A nanobody against the ribosomal processing cysteine protease Prp

The target is the ribosomal processing cysteine protease Prp from Helcococcus.

Target sequence: MIKVKIKKRKDYITGFEMSGHAEFDKFGKDIVCAAASMLAYNTIDTFTDLLKLKDYIKYSVKDNLINFELEPEIQEINMHDSQLILKKFELGMKSLVAQYGDYVKIYYTEV

Starting nanobody, numbered sequentially along the chain: QVQLVESGGGLVQAGGSLRLSCTASGRTDGLEFMAWFRQAPGKEREFLATVLWVNDRTYYMDSVKGRFTISRDKGKNTVYLQMDSLKPEDTAVYYCTAMLMDHGIEVYWGQGTQVTVSS

The two are predicted to dock like this:
């Protein structure tokens, strides 16, 4: 079971947490794990490599846990693109839940 | 609609090399990654390697790390799998896959290309 937590303050996404993506299972779950993991990594890499905003994010990648948070100062530097990228991540995860809901769950946390 | 066309499979002796390619055509806007899987006779399909479209970052299954190299040609939406030091246990049908983000997640598979490694 892949679990994704979207951290929000009203309509503002502050970060996400993903767990369960390193578990191996039947073939269908292998593609779901790959898709979920690549969505998370693609989001992190977009901030670091495309937007060049590494100093305005915190993230960690451990065996079965990915954690990502925006630094508050990013609102003054790049609110529009940072929110667009995180909303794209949320949209991708919602699409996975719609197609593979037995293997992926999404949760929301007010912070 | 996306179509994936694999090529480069064939018969090779142990210790040899092959280079697979897979080209994505059609509506490829929103391509997120391309990847290789394989399925040996009587076994489940297994992940091998992937390349992210945003920055060319690659990830490999441990069993092929150091022997297989995934790469891509961004201009042609083509992914390659260079397979070196091939062993008889690498005999399988090799599948290309692509994931796109366009009105949601779309996952596409090629039809597969046979790789046979003889002793």
């Amino acid at each position: 079971m892949i679990k994704v937590k979207i951290k929000k303050r009203k309509d503002y996404i502050t970060g996400f947490e993903m767990s369960g993506h390193a578990e191996f299972d039947k073939f269908g779950k292998d593609i779901v794990c790959a898709a979920a993991s690549m969505l998370a990594y693609n989001t992190i890499d977009t901030f670091t490599d495309l937007l060049k905003l590494k100093d305005y994010i915190k993230y960690s990648v451990k065996d079965n846990l990915i954690n990502f948070e925006l630094e508050p100062e990013i609102q003054e530097i790049n609110m529009h693109d940072s929110q667009l990228i995180l909303k794209k991540f949320e949209l991708g995860m919602k699409s996975l839940v719609a197609q593979y809901g037995d293997y992926v769950k999404i949760y929301y946390t007010e912070v | 609609q996306v179509q994936l066309v694999e090529s480069g499979g064939g018969l090779v002796q142990a210790g040899g090399s092959l280079r697979l390619s897979c080209t994505a055509s059609g509506r490829t806007d929103g391509l997120e990654f391309m990847a290789w899987f394989r399925q040996a006779p009587g076994k489940e399909r297994e992940f091998l390697a992937t390349v992210l479209w945003v920055n060319d970052r690659t990830y490999y299954m441990d069993s092929v790390k150091g022997r297989f190299t995934i790469s891509r040609d961004k201009g042609k939406n083509t992914v390659y799998l260079q397979m070196d030091s091939l062993k008889p246990e690498d005999t399988a049908v090799y599948y290309c896959t692509a994931m796109l983000m366009d009105h949601g997640i779309e996952v596409y598979w090629g039809q597969g290309t046979q790789v046979t490694v003889s002793s």

All structures and effects on binding described here are computed, and none is measured.

1. Tryptophan in place of Glu32, in the nanobody's CDR1, is predicted to be deleterious. The glutamate makes a hydrogen bond to target Asn42 and a salt bridge with target Lys88, whereas the variant cannot be placed on the target with confidence. A bulky, uncharged indole cannot keep the salt bridge, which may account for the loss. The starting design remains the running best.

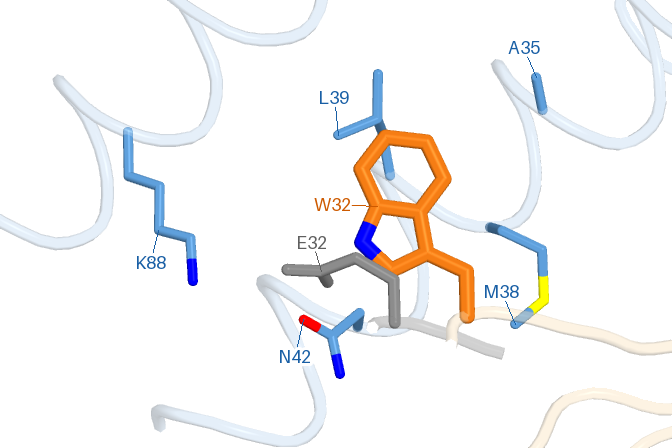
Tryptophan (orange) in place of Glu32 (gray), with target residues including Asn42 and Lys88 in blue. Dashes in these pictures mark polar contacts in a single prediction; the description keeps to bonds found in a majority of the models.

2. Isoleucine in place of Thr50 in CDR2, together with tyrosine in place of Ile105 in CDR3, is disfavored by the calculation. Thr50 rests against target Met38. Ile105 lies among target Leu39, Gly92, Ser95 and Leu96, and its backbone hydrogen-bonds to target Ser95 and Gln99. No reliable binding mode emerges for the variant, and the loss cannot be assigned to either substitution alone.

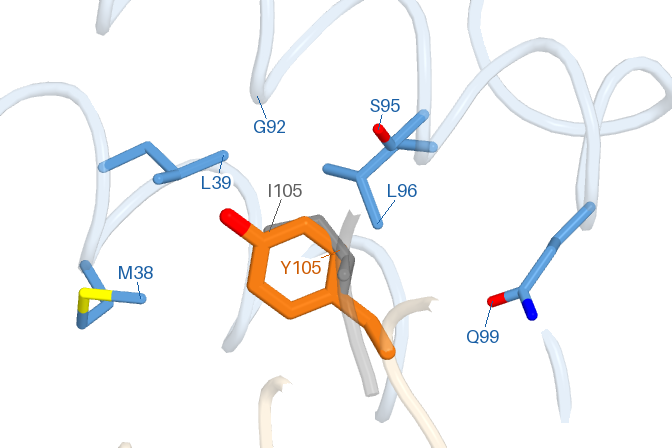
Tyrosine in place of Ile105, with target Met38, Leu39, Gly92, Ser95, Leu96 and Gln99.

3. Histidine in place of Gly104 and tyrosine in place of Ile105, both in CDR3, give a predicted loss. Gly104 only grazes target Ser95, and the positions of the new side chains are uncertain. Both variants carrying Tyr105 fare poorly, suggesting that its ring is too large for the helical surface that isoleucine occupies, although neither tests tyrosine alone.

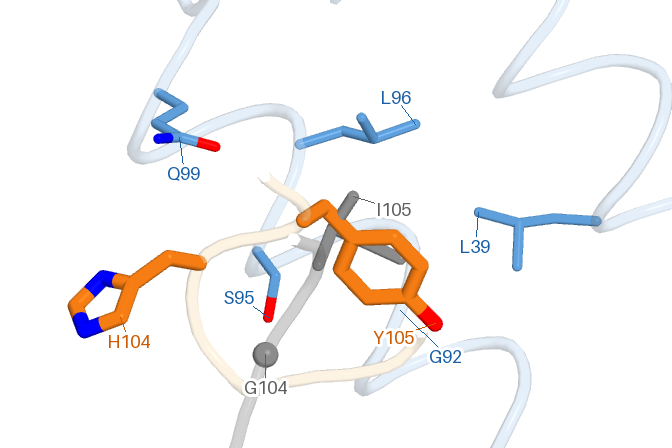
Histidine in place of Gly104 and tyrosine in place of Ile105, with target Leu39, Ser95 and Gln99.

4. Arginine in place of Tyr59, in CDR2, is predicted to weaken binding. The tyrosine lies against target Met38 and Tyr41, while the variant has no well-defined bound structure. A charged guanidinium group is plausibly a poor neighbor for these largely nonpolar side chains.

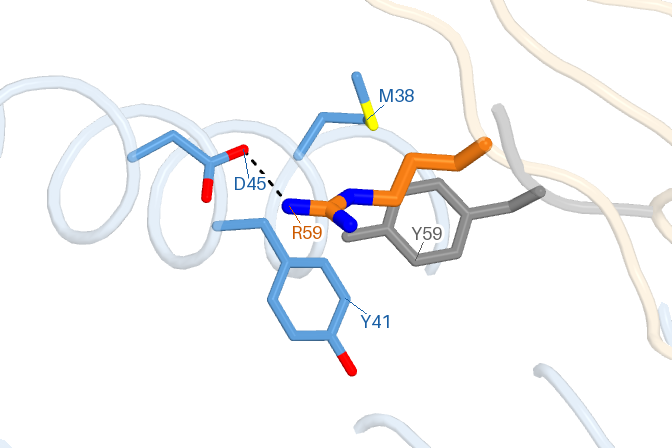
Arginine in place of Tyr59, with target Met38, Tyr41 and Asp45.

5. Glycine in place of Tyr59, combined with valine in place of Ile105, is computed to be favorable. Gly59 makes no lasting contact, but nanobody Arg57 now lies against target Tyr41, perhaps using room left by the ring. The shorter Val105 loses target Leu39 in this model, yet keeps the packing against Gly92, Ser95 and Leu96 and the backbone hydrogen bonds to Ser95 and Gln99. The two effects cannot be separated, and both substitutions pass into the running best.

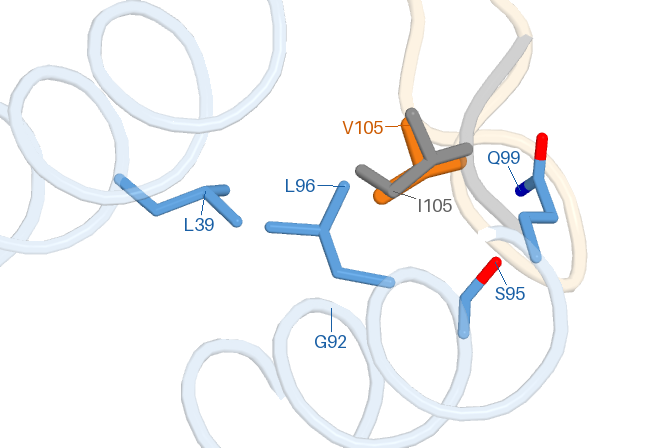
Valine in place of Ile105, with target Leu39, Gly92, Ser95, Leu96 and Gln99.

6. Serine in place of Asn55, in CDR2, brings a predicted gain and is carried forward. Asparagine hydrogen-bonds to target Asp45 and Asp49, while serine keeps only the bond and packing with Asp45. Elsewhere, framework Phe47 meets target Phe24, and nanobody Val54 meets target Leu50. A shorter donor may let the nanobody settle closer, repaying the lost hydrogen bond.

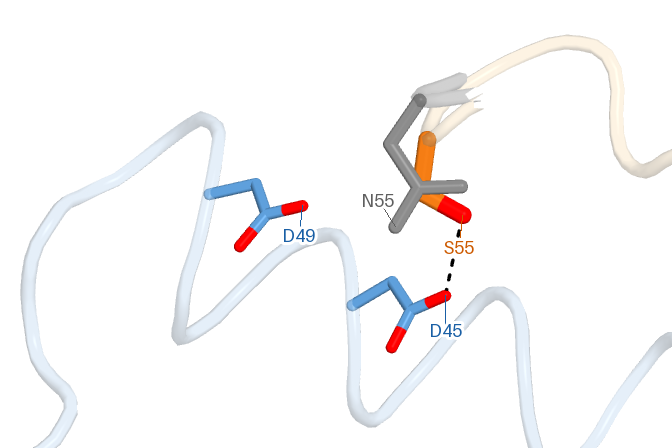
Serine in place of Asn55, with target Asp45 and Asp49.

7. Glycine in place of Ser55 is predicted to be strongly deleterious. It removes the hydroxyl available to target Asp45, and the complex is no longer modelled with confidence. The missing hydrogen bond and a more flexible loop may both contribute.

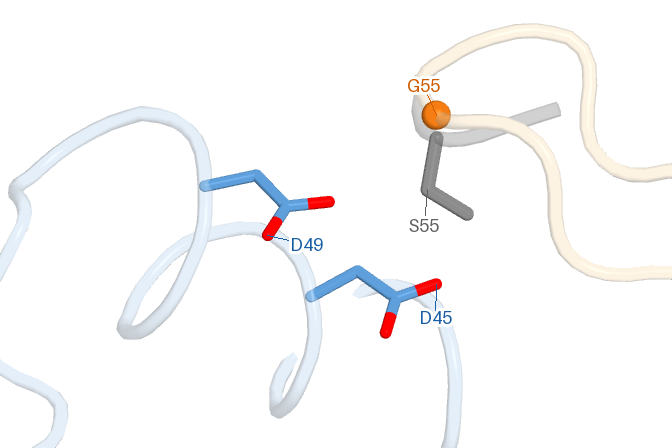
Glycine in place of Ser55, with target Asp45 and Asp49.

8. Lysine in place of Ser55 produces a large predicted loss. Although its charge complements target Asp45 and Asp49, no dependable arrangement replaces the serine's hydrogen bond and packing. Taken with asparagine and glycine, this suggests that the site suits a short hydrogen-bonding group and has little room for a long chain.

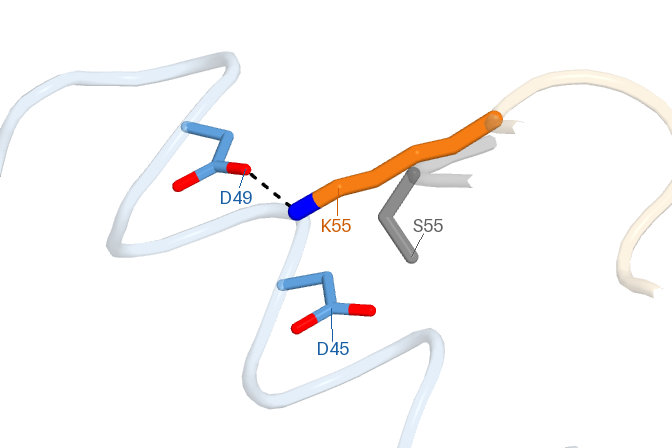
Lysine in place of Ser55, with target Asp45 and Asp49.

9. Histidine in place of Met101, in CDR3, is predicted to strengthen binding and joins the running best. Like methionine, it lies against target Lys88, Leu91 and Gly92, and it also reaches target Leu39. Its backbone hydrogen-bonds to Lys88, and it makes hydrogen bonds to the target backbone at Lys88 and Gly92. The imidazole probably helps by covering the same patch of helix while adding directional polar contacts.

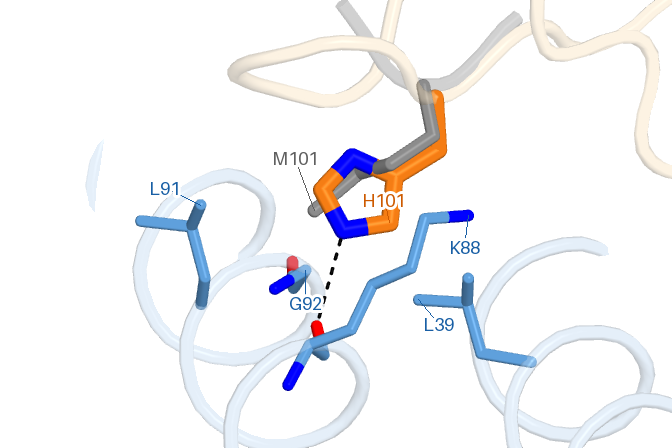
Histidine in place of Met101, with target Leu39, Lys88, Leu91 and Gly92.

10. Leucine in place of Met99, in CDR3, is predicted to be neutral. Either side chain contacts target Ala35 and Leu39, so this nonpolar patch appears to accept different hydrophobic shapes of similar size. The running best keeps methionine.

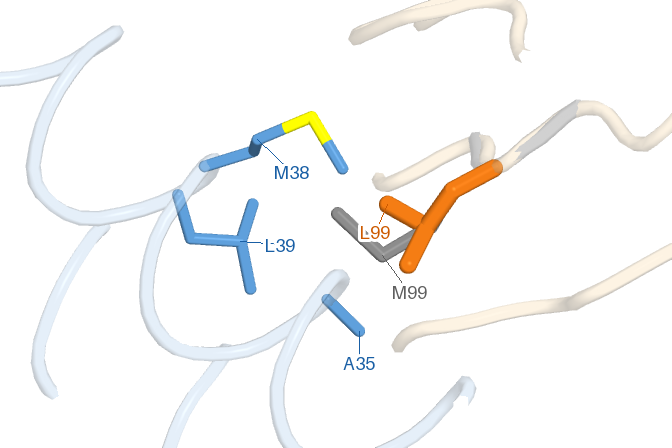
Leucine in place of Met99, with target Ala35, Met38 and Leu39.

11. Glycine in place of His103, in CDR3, leaves predicted binding about the same. Both residues merely brush target Leu91, which suggests that this imidazole contributes little to the interface. His103 is retained.

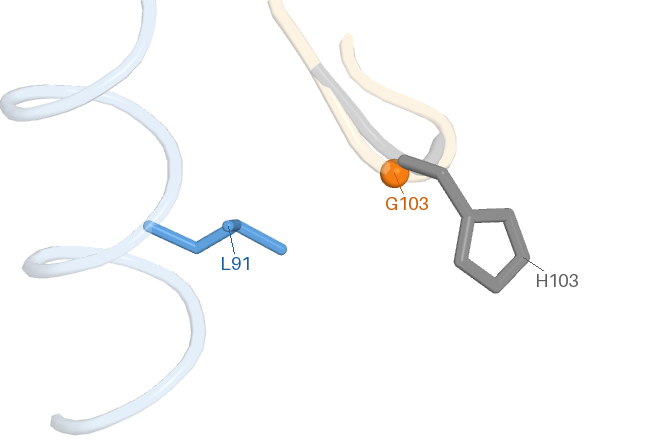
Glycine in place of His103, with target Leu91.

12. Proline in place of Val105 is strongly disfavored by the calculation. In the running best, valine touches target Leu39, Gly92, Ser95 and Leu96, with backbone hydrogen bonds to Ser95 and Gln99. The variant finds no convincing fit. Proline lacks an amide hydrogen and restricts the backbone, so it probably disrupts the bonding that isoleucine and valine both support.

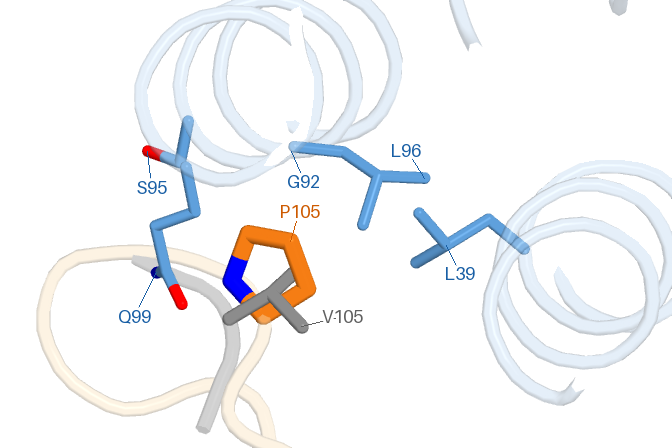
Proline in place of Val105, with target Leu39, Gly92, Ser95, Leu96 and Gln99.

13. Leucine in place of Arg57, in CDR2, is computed to be highly unfavorable. Arginine lies against target Phe24 and Tyr41 and forms a salt bridge with target Asp45. The variant's contacts cannot be established, but leucine is shorter and uncharged, making loss of the ion pair a likely cause.

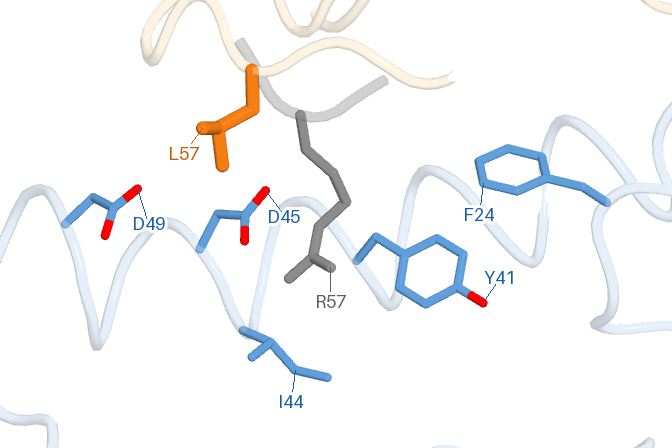
Leucine in place of Arg57, with target Phe24, Tyr41 and Asp45.

14. Asparagine in place of Val54, in CDR2, is computed to be neutral and is not adopted. Valine rests on target Asp45 in the running best, whereas asparagine only skims target Leu50. That packing seems to be worth little.

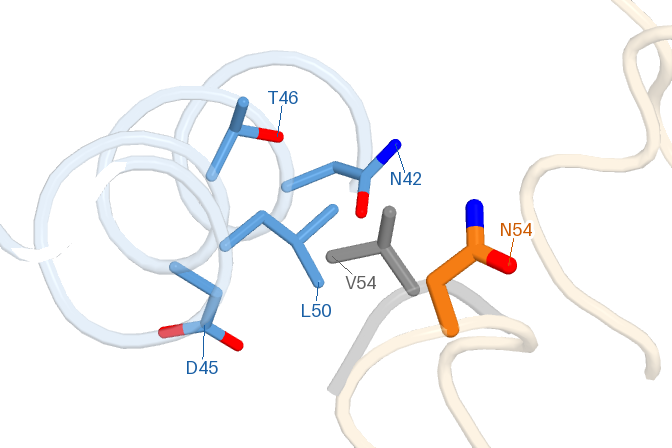
Asparagine in place of Val54, with target Asn42, Asp45, Thr46 and Leu50.

15. Tyrosine in place of Arg57 is predicted to weaken binding greatly. An aromatic ring might in principle pair with target Phe24 and Tyr41, but no trustworthy complex results. A ring and a neutral hydroxyl apparently cannot stand in for the positive charge facing target Asp45.

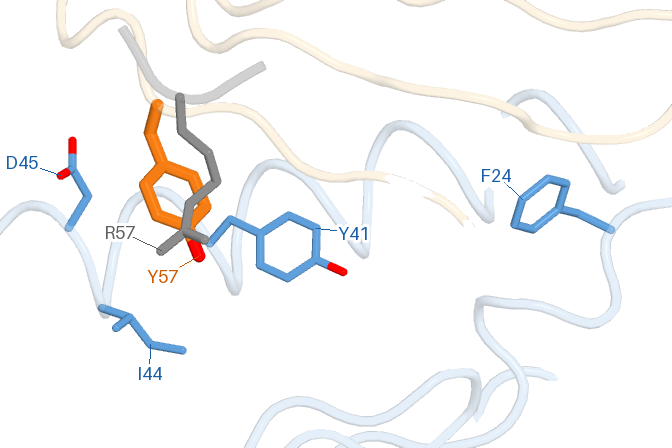
Tyrosine in place of Arg57, with target Phe24, Tyr41 and Asp45.

16. Asparagine in place of Leu52, in CDR2, gives a predicted loss. Leucine contacts target Met38, Tyr41 and Asn42. Asparagine keeps only the Met38 packing and adds hydrogen bonds to target Asn42 and Asp45. Nanobody Phe33 and Val54 gain contacts, but nanobody Glu32 leaves target Leu39, and framework Glu44 loses its packing and salt bridge with target Lys29. The new hydrogen bonds presumably fail to repay these losses and the cost of stripping water from an amide.

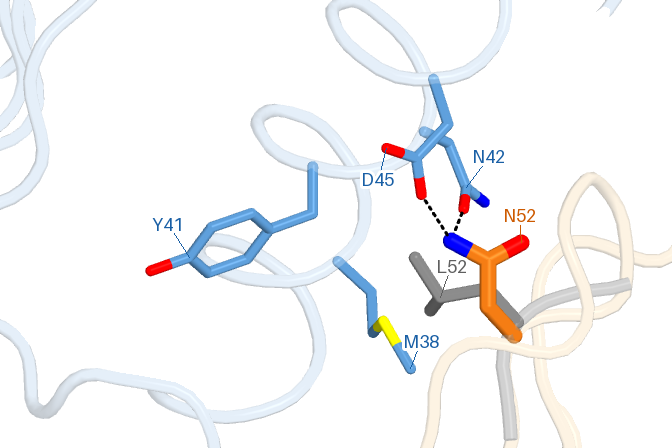
Asparagine in place of Leu52, with target Met38, Tyr41, Asn42 and Asp45.

17. Threonine in place of Arg57 is predicted to be severely deleterious. How this variant would sit is unclear, but threonine has no charge for target Asp45 and little reach toward target Phe24 and Tyr41. Aliphatic, aromatic and small polar replacements all fare badly, pointing to a need for arginine's charge, its length or both.

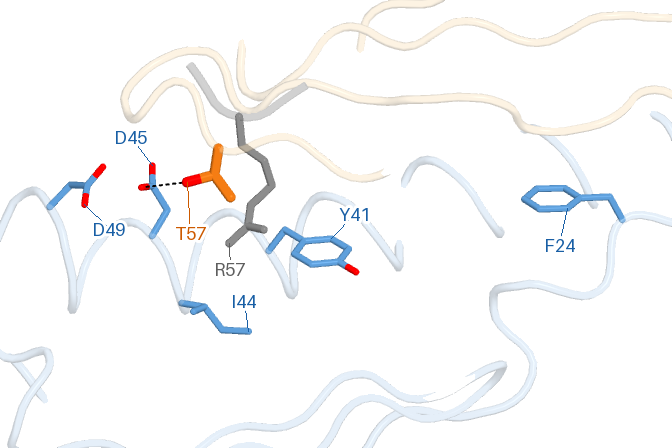
Threonine in place of Arg57, with target Phe24, Tyr41 and Asp45.

18. Leucine in place of Trp53, in CDR2, is favored by the calculation and enters the running best. Tryptophan scarcely reaches target Asn42, and leucine has no persistent target contact. Nanobody Glu32 gains packing against Asn42 while losing a backbone hydrogen bond to it and its contact with target Leu39. Nanobody Ser55 now touches target Asp49. These mixed changes do not clearly explain the gain, which may be indirect.

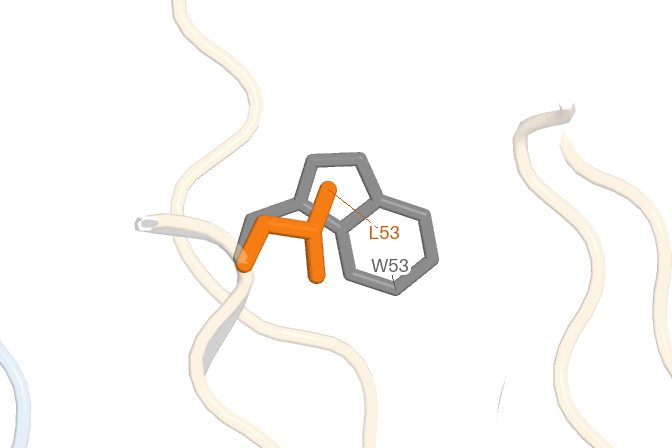
Leucine in place of Trp53, with no target residue close enough to be drawn.

19. Serine in place of Phe33, in CDR1, is predicted to be beneficial and is kept. Phenylalanine lies against target Ala35 and Met38, whereas serine makes only glancing contact with Met38. Nanobody Glu32 now meets that methionine, and framework Phe47 gains packing and a backbone-to-backbone hydrogen bond with target Lys29, although nanobody Met99 loses target Leu39. Removing the ring may allow the nanobody as a whole to seat more favorably.

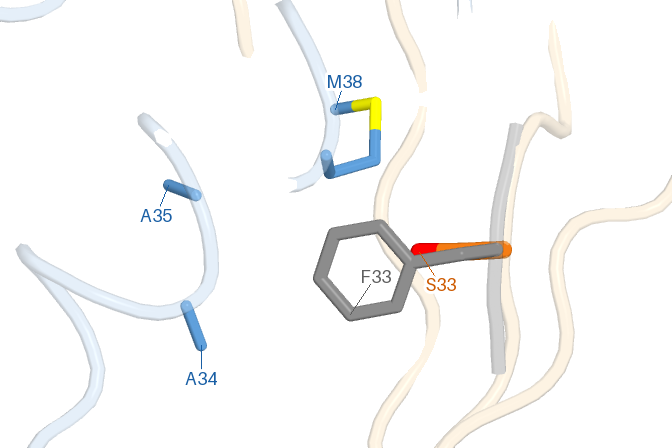
Serine in place of Phe33, with target Ala34, Ala35 and Met38.

Variant 19 is the best design overall, with a large predicted gain over the start and a confidently modelled interface. It carries serine in place of Phe33, leucine in place of Trp53, serine in place of Asn55, glycine in place of Tyr59, histidine in place of Met101 and valine in place of Ile105.

Final sequence: QVQLVESGGGLVQAGGSLRLSCTASGRTDGLESMAWFRQAPGKEREFLATVLLVSDRTGYMDSVKGRFTISRDKGKNTVYLQMDSLKPEDTAVYYCTAMLHDHGVEVYWGQGTQVTVSS

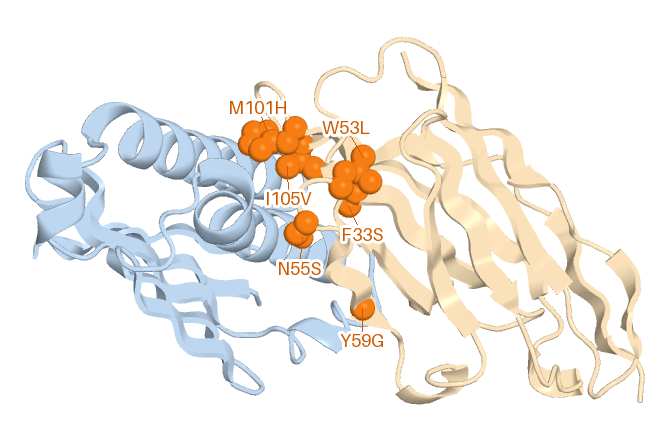
The final complex, with the target in pale blue, the nanobody in pale orange and the side chains that differ from the start as orange spheres.

Against this target, the predictions favor a CDR2 that meets the acidic Asp45 with a short hydrogen-bond donor, serine, at nanobody position 55 and with arginine at 57. Beside them, they favor hydrophobic leucine at 52, against target Met38 and Tyr41. In CDR3 they favor histidine at 101, which both packs and hydrogen-bonds along the target helix at Lys88 and Gly92, and a compact aliphatic residue at 105 whose backbone can bond to target Ser95 and Gln99. Methionine and leucine serve equally at 99. In CDR1, glutamate at 32 pairs with target Lys88 and Asn42. The framework also takes part in the final model, with Phe37 and Trp109 against target Ile31, Phe47 against target Phe27 and Lys29, and Lys65 paired with target Asp25, though no variant tests these positions.

The predictions prefer less bulk at nanobody positions 33 and 53, accept glycine at 59 alongside Val105, and are indifferent to the substitutions tried at 54 and 103. They weigh most heavily against replacing Arg57, against glycine or lysine at 55, and against proline at 105. They also disfavor tryptophan at 32, asparagine at 52, arginine at 59 and, on the evidence of paired substitutions only, tyrosine at 105.